# Fitting a minibinder to a Pseudomonas phage head protein

This site on a phage head protein from an unclassified Pseudomonas poses a problem of mixed chemistry. Leucine, valine and tryptophan lie close to charged side chains, glutamines and loop backbone. A binder has to cover nonpolar surface while accommodating polar groups that would otherwise bond with water.

Target sequence: MQSPPCRRWLASHDPFWPRIDLTTLRHALDLCPSVSDVRLELATRVAVDHVAQDLAHWRKVLREQGYRYLEDLPVATDKQPGLACTYLRAVQVQTRQLLQRGFDSAAEVSHE

Starting 88-residue minibinder: SIEKILKKIKKLIKEAKKAVDKGNFDKVIEILEKIDEYLDELDELYKKNGLDDKEYSSLLTAVFSLLFYIFIKLQEKEEEEEEEEEEN

Co-folded model of the target and the binder:
Amino acid sequence: MQSPPCRRWLASHDPFWPRIDLTTLRHALDLCPSVSDVRLELATRVAVDHVAQDLAHWRKVLREQGYRYLEDLPVATDKQPGLACTYLRAVQVQTRQLLQRGFDSAAEVSHE
Amino acid sequence: SIEKILKKIKKLIKEAKKAVDKGNFDKVIEILEKIDEYLDELDELYKKNGLDDKEYSSLLTAVFSLLFYIFIKLQEKEEEEEEEEEEN
């Protein structure tokens, strides 16, 4: 049974950051079928870690004010992307970068 | 076109911060809607180009900082209202 770990949700190591829906992420990145679920998950984990490091001091400030989850800090209207939406967009951008770089390399290798 | 959109978003971030400082949150919401529309357009344009993602990532950090600033200013307004309620 070599079924891939079909994880729909990827949680950050710190529960402050929202979970990433890998199904939604695959659709948003418009990935070709050759990109495996395992490769997507690994790239997303790296991206999550990078974004969390870049934003660590803001997390510290918000936790000192008593907020446990980024999603608890919505903007005033449902029309506006909040901090959670911007975090997810940042993860998406870095995931795309990681996949494109390795994706290009994989294409060259498969030429053989 | 990416360069043009990046410039527009950077301008909108400055305008939003000014609006926050003036307490004009209706204007802030309007500007955030524009930024979100431009971010959607950037996502489409960057789909094929991984080498320039550093600029987009840096811009997203700036957008996050703006949203955080807005949140802090809304909290200060809420505290001001509580302080007024406890006036006497």

All structures and binding effects here are inferred by computation, not measured. Each trial edits the template, meaning the best design so far, and edited residues always belong to the binder.

## The target helix around Arg89 and Val93

Trial 1 makes Ser57→Leu in binder helix 3, where serine only grazes target Val93 and Gln94. Predicted binding is greatly improved, and the edit enters the template. Leucine rests against both residues and target Ala90, probably burying surface that the small, polar serine leaves open. A backbone hydrogen bond from binder Gly50 to target Gln100 is lost.

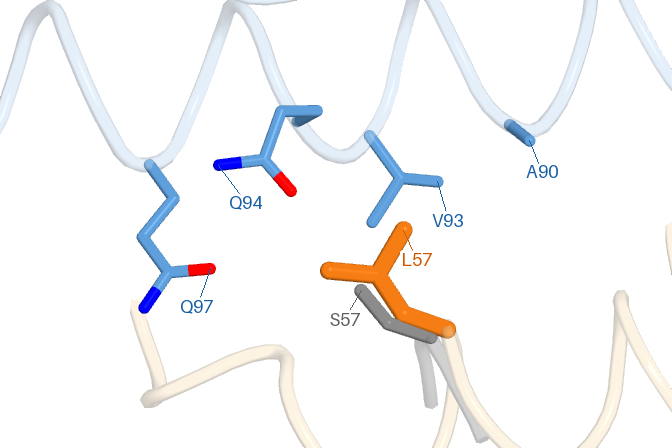
Ser57→Leu beside target Ala90, Val93 and Gln94, with the old side chain gray, the new one orange and target residues blue. These views use one predicted model apiece and draw its polar contacts as dashes; the text goes by what most predictions agree on, which may be fewer bonds.

Trial 2 makes Leu39→Phe in binder helix 2, where leucine touches target Arg89 and hydrogen-bonds to it through the backbone. Computed affinity decreases relative to the template. Phenylalanine still touches Arg89, but the bond disappears, as does packing of binder Asp43 against Arg89 and binder Val63 against target Thr86. The larger ring may crowd its neighbours.

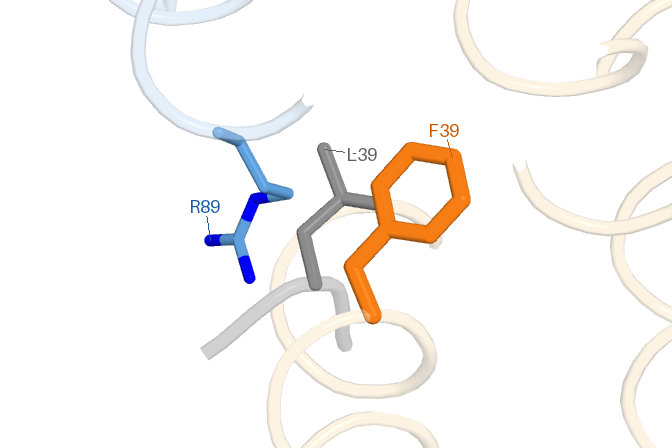
Leu39→Phe beside target Arg89.

## The Lys79 loop and the Trp58 patch

Trial 3 makes Glu33→Gln in helix 2, where glutamate lies against target Lys79. What follows for modelled binding is a large impairment. Glutamine only brushes target Lys79 and Gln80. Since the two side chains are similar in size, losing the negative charge beside lysine is the likely cause.

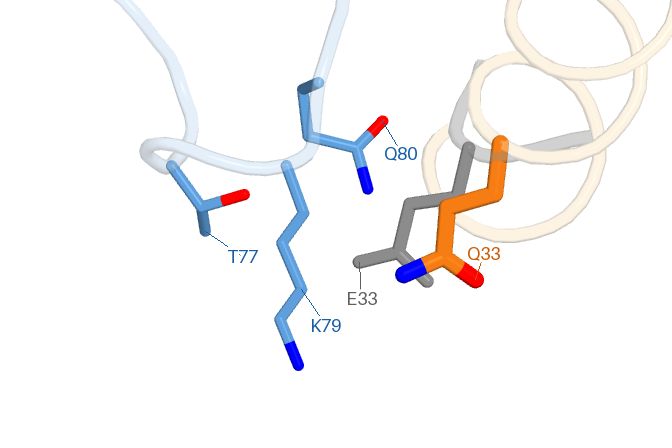
Glu33→Gln beside target Thr77, Lys79 and Gln80.

Trial 4 makes Phe68→Leu in helix 3, replacing a ring that meets target Trp58, Val61 and Leu62. The modelled complex appears less stable than with the template. Leucine trades Val61 for target Leu83, and hydrogen bonds form elsewhere to target Trp58 and Arg96. These apparently cannot replace the ring's broad nonpolar face.

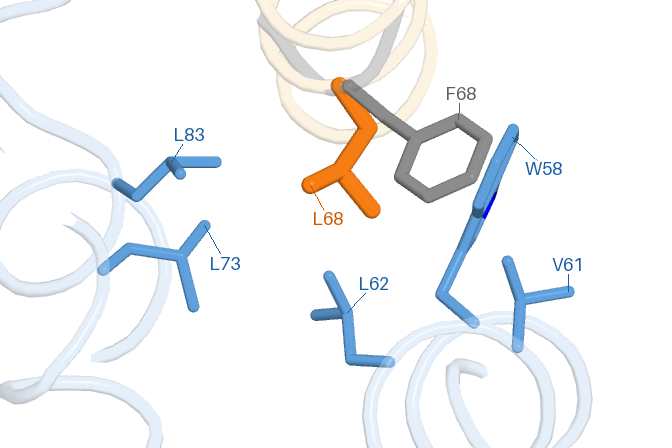
Phe68→Leu among target Trp58, Val61, Leu62 and Leu83.

## Along the target helix from Gln97 to Arg89

Trial 5 makes Asp52→Ser in a binder loop, where aspartate hydrogen-bonds to target Gln97. Compared with the template, the binder shows a large loss of predicted affinity. Serine cannot be placed reliably, so losing that bond is only a tentative explanation.

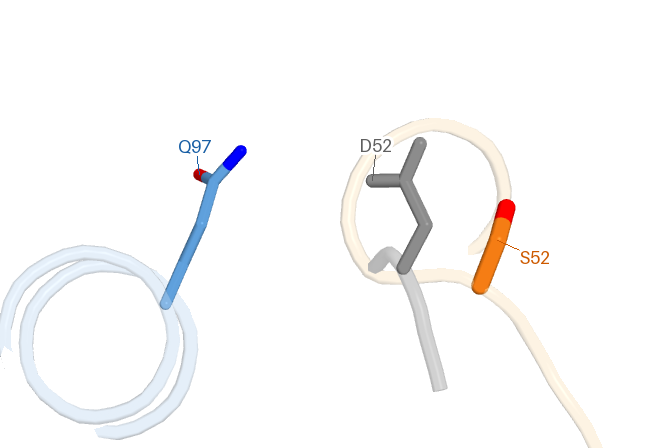
Asp52→Ser near target Gln97.

Trial 6 makes Asp53→Val in helix 3, where aspartate leans on target Val93. In a word, the prediction is better, and Val53 joins Leu57 in the template. Valine keeps that contact and adds packing and a backbone hydrogen bond with target Gln97. A nonpolar group probably suits Val93 better than a carboxylate, which is costly to strip of water.

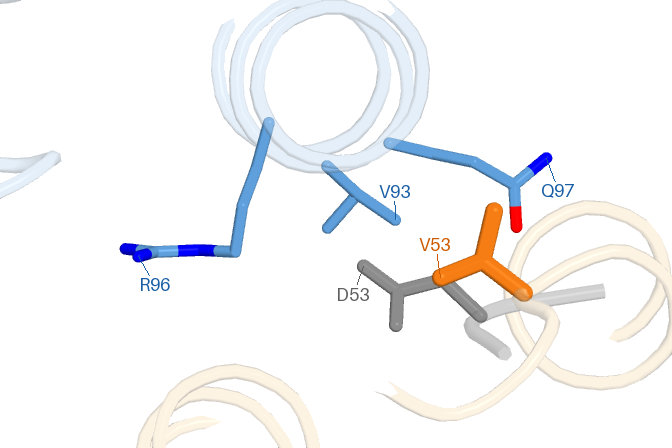
Asp53→Val beside target Val93, Arg96 and Gln97.

Trial 7 makes Tyr56→Asn in helix 3, where tyrosine also covers target Val93. Predicted binding is severely impaired. Asparagine hardly reaches Val93, and binder Asp43 loses its packing and salt bridge with target Arg89. The ring may both bury surface and support the neighbouring charge pair.

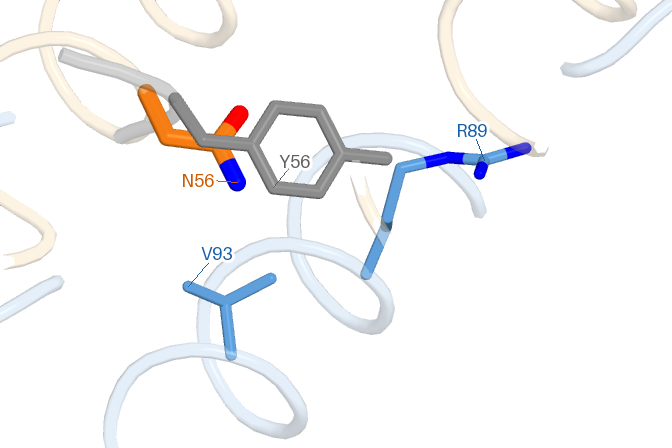
Tyr56→Asn near target Arg89 and Val93.

Trial 8 makes Leu39→Phe on the template that now carries Val53, with leucine still touching target Arg89 and bonding to it through the backbone. Computed affinity decreases sharply. Both interactions survive this time, but binder Asp52 loses a salt bridge to target Arg101, and binder Val63 again leaves target Thr86. Disturbed packing nearby therefore fits both phenylalanine trials better than a broken backbone bond does.

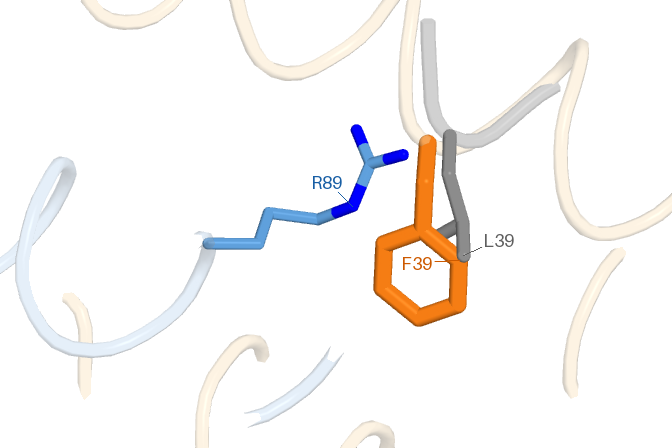
Leu39→Phe next to target Arg89.

## Target Gln80 and the surface around Leu83

Trial 9 makes Ile29→Phe in helix 2, where isoleucine just skims target Gln80. The expected effect on binding is impairment. Phenylalanine settles against Gln80, and binder Ser65 gains a hydrogen bond to target Trp58. These added contacts do not explain the decline.

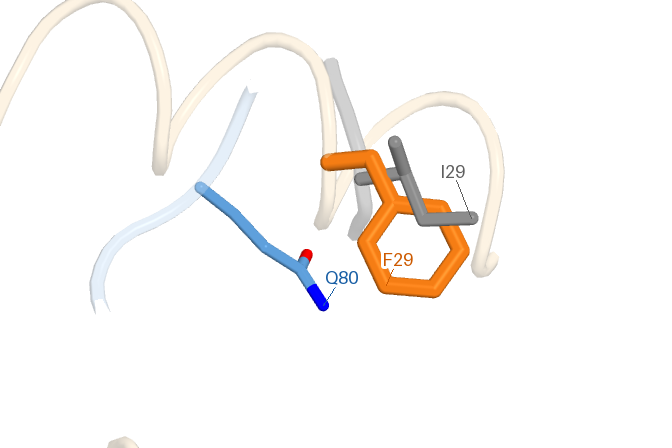
Ile29→Phe beside target Gln80.

Trial 10 makes Phe64→Leu in helix 3, where the ring sits among target Leu55, Trp58, Leu70, Leu83 and Thr86. The modelled complex appears far less stable than with the template. Leucine reaches target Tyr87 but gives up Trp58 and Leu70. Although binder Val63 and Phe68 find new contacts, binder Asp36, Leu39 and Asp43 each lose one with target Arg89. Underfilling this pocket may shift how both helices sit.

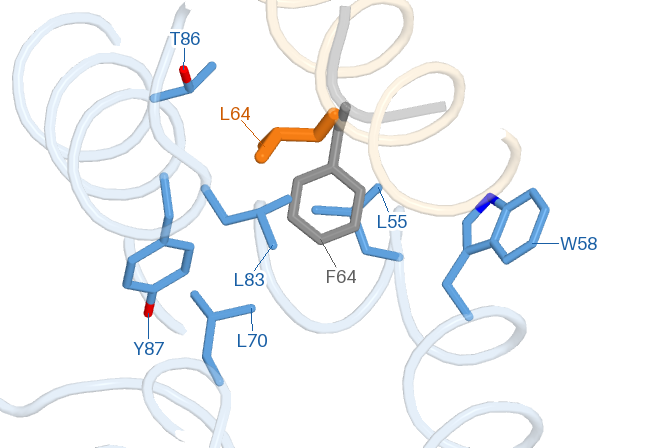
Phe64→Leu among target Leu55, Trp58, Leu70, Leu83, Thr86 and Tyr87.

## The edge at target Asp30

Trial 11 makes Lys47→Ile in helix 2, where lysine forms a salt bridge with target Asp30 but also lies against the like-charged target Arg96. Against the template, the binder shows a loss of predicted affinity. Isoleucine contacts target Leu29 and Arg96, with a backbone hydrogen bond to the latter, while binder Leu57 leaves target Val93. Losing the salt bridge plausibly outweighs any relief from repulsion.

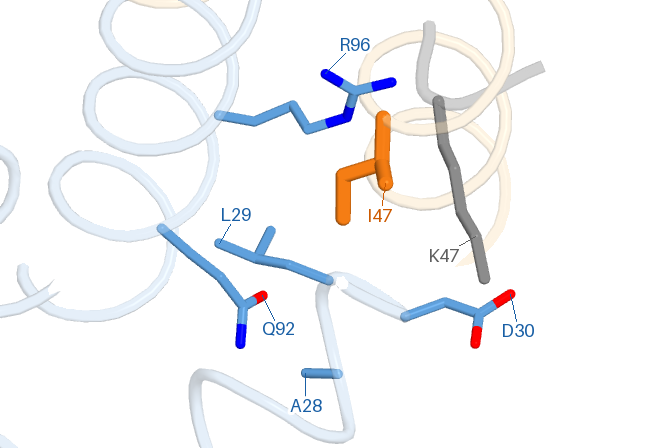
Lys47→Ile near target Leu29, Asp30 and Arg96.

## The face of binder helix 3

Trial 12 makes Leu57→Met + Leu60→Met + Phe71→Met. Leu57 touches target Ala90, Val93 and Gln94, Leu60 touches target Arg89 and Ala90, and Phe71 touches target Tyr67, Leu73 and Pro74. In short, the prediction is far worse. Met57 keeps only Ala90, Met60 moves to target Thr86, and Met71 keeps the ring's partners. Binder Val53 also loses its Val93 contact and its bond to target Gln97. Flexible methionines may fit this surface less snugly, but no single edit can be blamed.

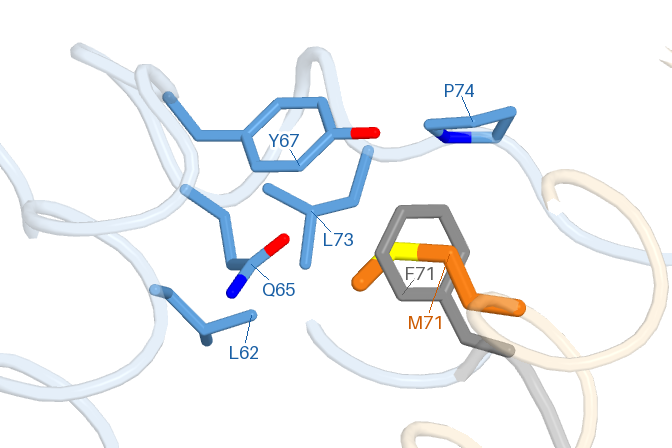
Phe71→Met beside target Tyr67, Leu73 and Pro74.

Trial 13 makes Leu57→Met alone, at the position touching target Ala90, Val93 and Gln94. Predicted binding is impaired. Methionine retains Ala90 and Val93 but misses Gln94, suggesting that branched leucine fits better than either a flexible chain or a small serine. The steeper fall in trial 12 probably involves one or both of its other edits.

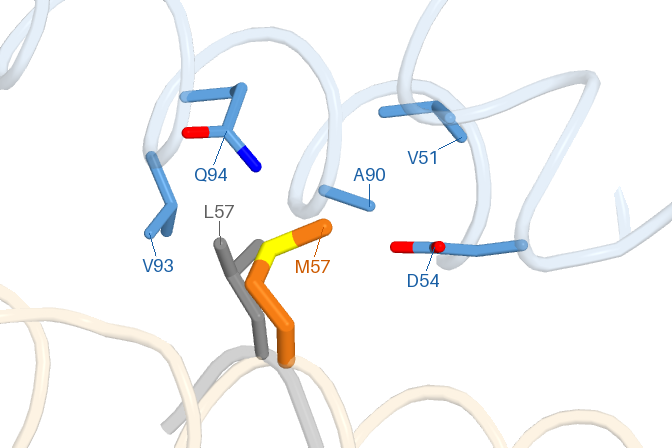
Leu57→Met beside target Ala90, Val93 and Gln94.

## The target loop at Pro81 and Gly82

Trial 14 makes Ile29→Gly + Asp36→His + Leu67→Gln. In helix 2, Ile29 grazes target Gln80 and Asp36 forms a salt bridge with target Arg89. In helix 3, Leu67 covers target Pro81, Gly82 and Leu83. The modelled complex appears more stable, and all three edits enter the template.

Gly29 has no lasting target contact, and His36 exchanges the salt bridge for packing against Pro81. Gln67 keeps Leu83 while hydrogen-bonding to target Thr86 and the backbone of Pro81 and Gly82. Elsewhere, binder Tyr46 engages target Val93 and Arg96, while binder Asp52 and Val53 lose contacts. Satisfying the loop's polar backbone is an appealing explanation, but no variant isolates it.

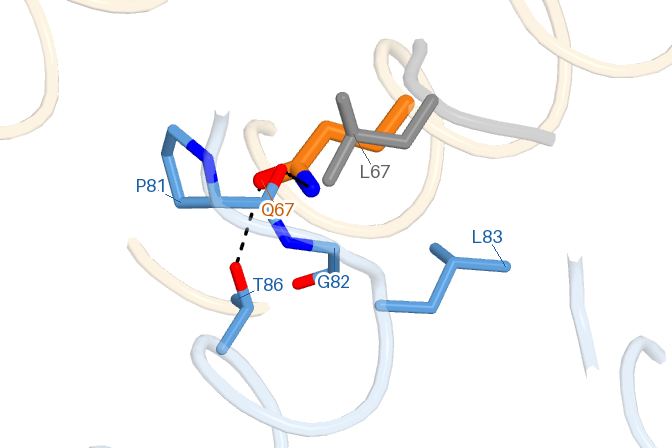
Leu67→Gln beside target Pro81, Gly82, Leu83 and Thr86.

## Around target Arg96 and Val93

Trial 15 makes Lys47→Ile on this template, where lysine touches target Arg96 and hydrogen-bonds to the backbone of target Ala28. Computed affinity roughly matches the template's, and the edit is not kept. Isoleucine meets target Leu29, and binder Asp52 and Val53 gain contacts as binder Tyr46 loses its own. Unlike in trial 11, there is no salt bridge with target Asp30 to lose, which may explain the difference.

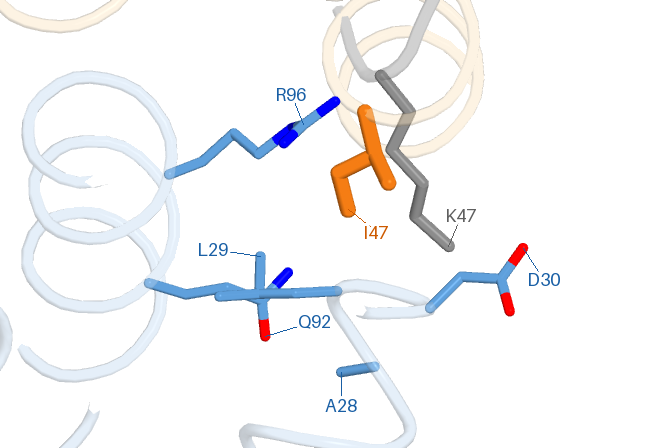
Lys47→Ile near target Ala28, Leu29 and Arg96.

Trial 16 makes Leu60→Val in helix 3, where leucine spans target Arg89, Ala90 and Val93. What follows is a large impairment of predicted binding. Valine keeps the first two but loses Val93, as does binder Tyr46, and binder Asp43 stops packing against Arg89. Valine is probably too short here, and it also favors helices less than leucine does.

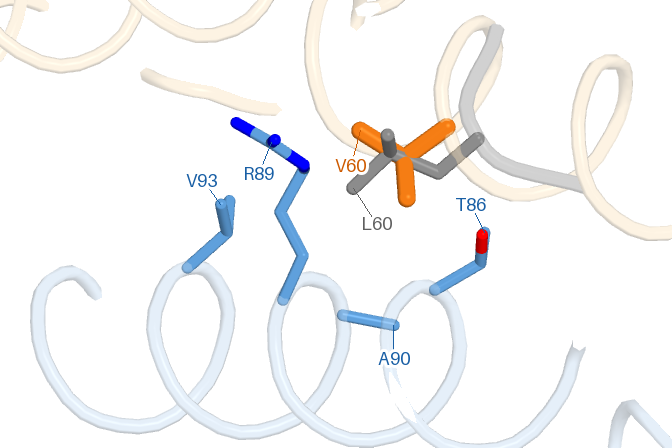
Leu60→Val beside target Arg89, Ala90 and Val93.

## The whole interface

The best design comes from trial 14 and carries Ile29→Gly + Asp36→His + Asp53→Val + Ser57→Leu + Leu67→Gln. It is predicted to bind far better than the starting design, and its interface is modelled with confidence.

Final sequence: SIEKILKKIKKLIKEAKKAVDKGNFDKVGEILEKIHEYLDELDELYKKNGLDVKEYLSLLTAVFSLQFYIFIKLQEKEEEEEEEEEEN

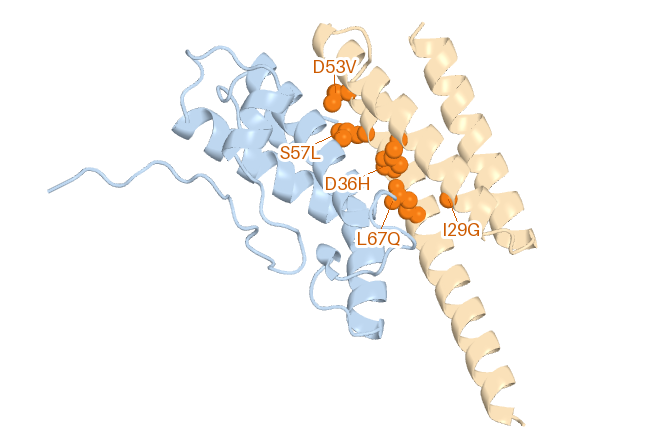
The final complex, with the target pale blue, the binder pale orange and side chains that differ from the start as orange spheres.

The predictions favor a nonpolar face on binder helix 3, with Val53, Tyr56, Leu57 and Leu60 along the target helix around Val93, and aromatic Phe64 and Phe68 by target Trp58. Shape appears to matter alongside hydrophobicity: smaller residues at 56, 60, 64 or 68 fare worse, as do methionine at 57 and phenylalanine at 29 or 39.

Around that face, they favor keeping binder Glu33 near target Lys79 and an aspartate at binder position 52. Binder Asp40 and Asp43, though never edited, pair with target Arg89, and lysine at binder position 47 seems most useful when it reaches target Asp30. At the target's Pro81 loop, they favor a hydrogen-bonding glutamine at binder position 67, with the caveat that it is tested only together with Gly29 and His36.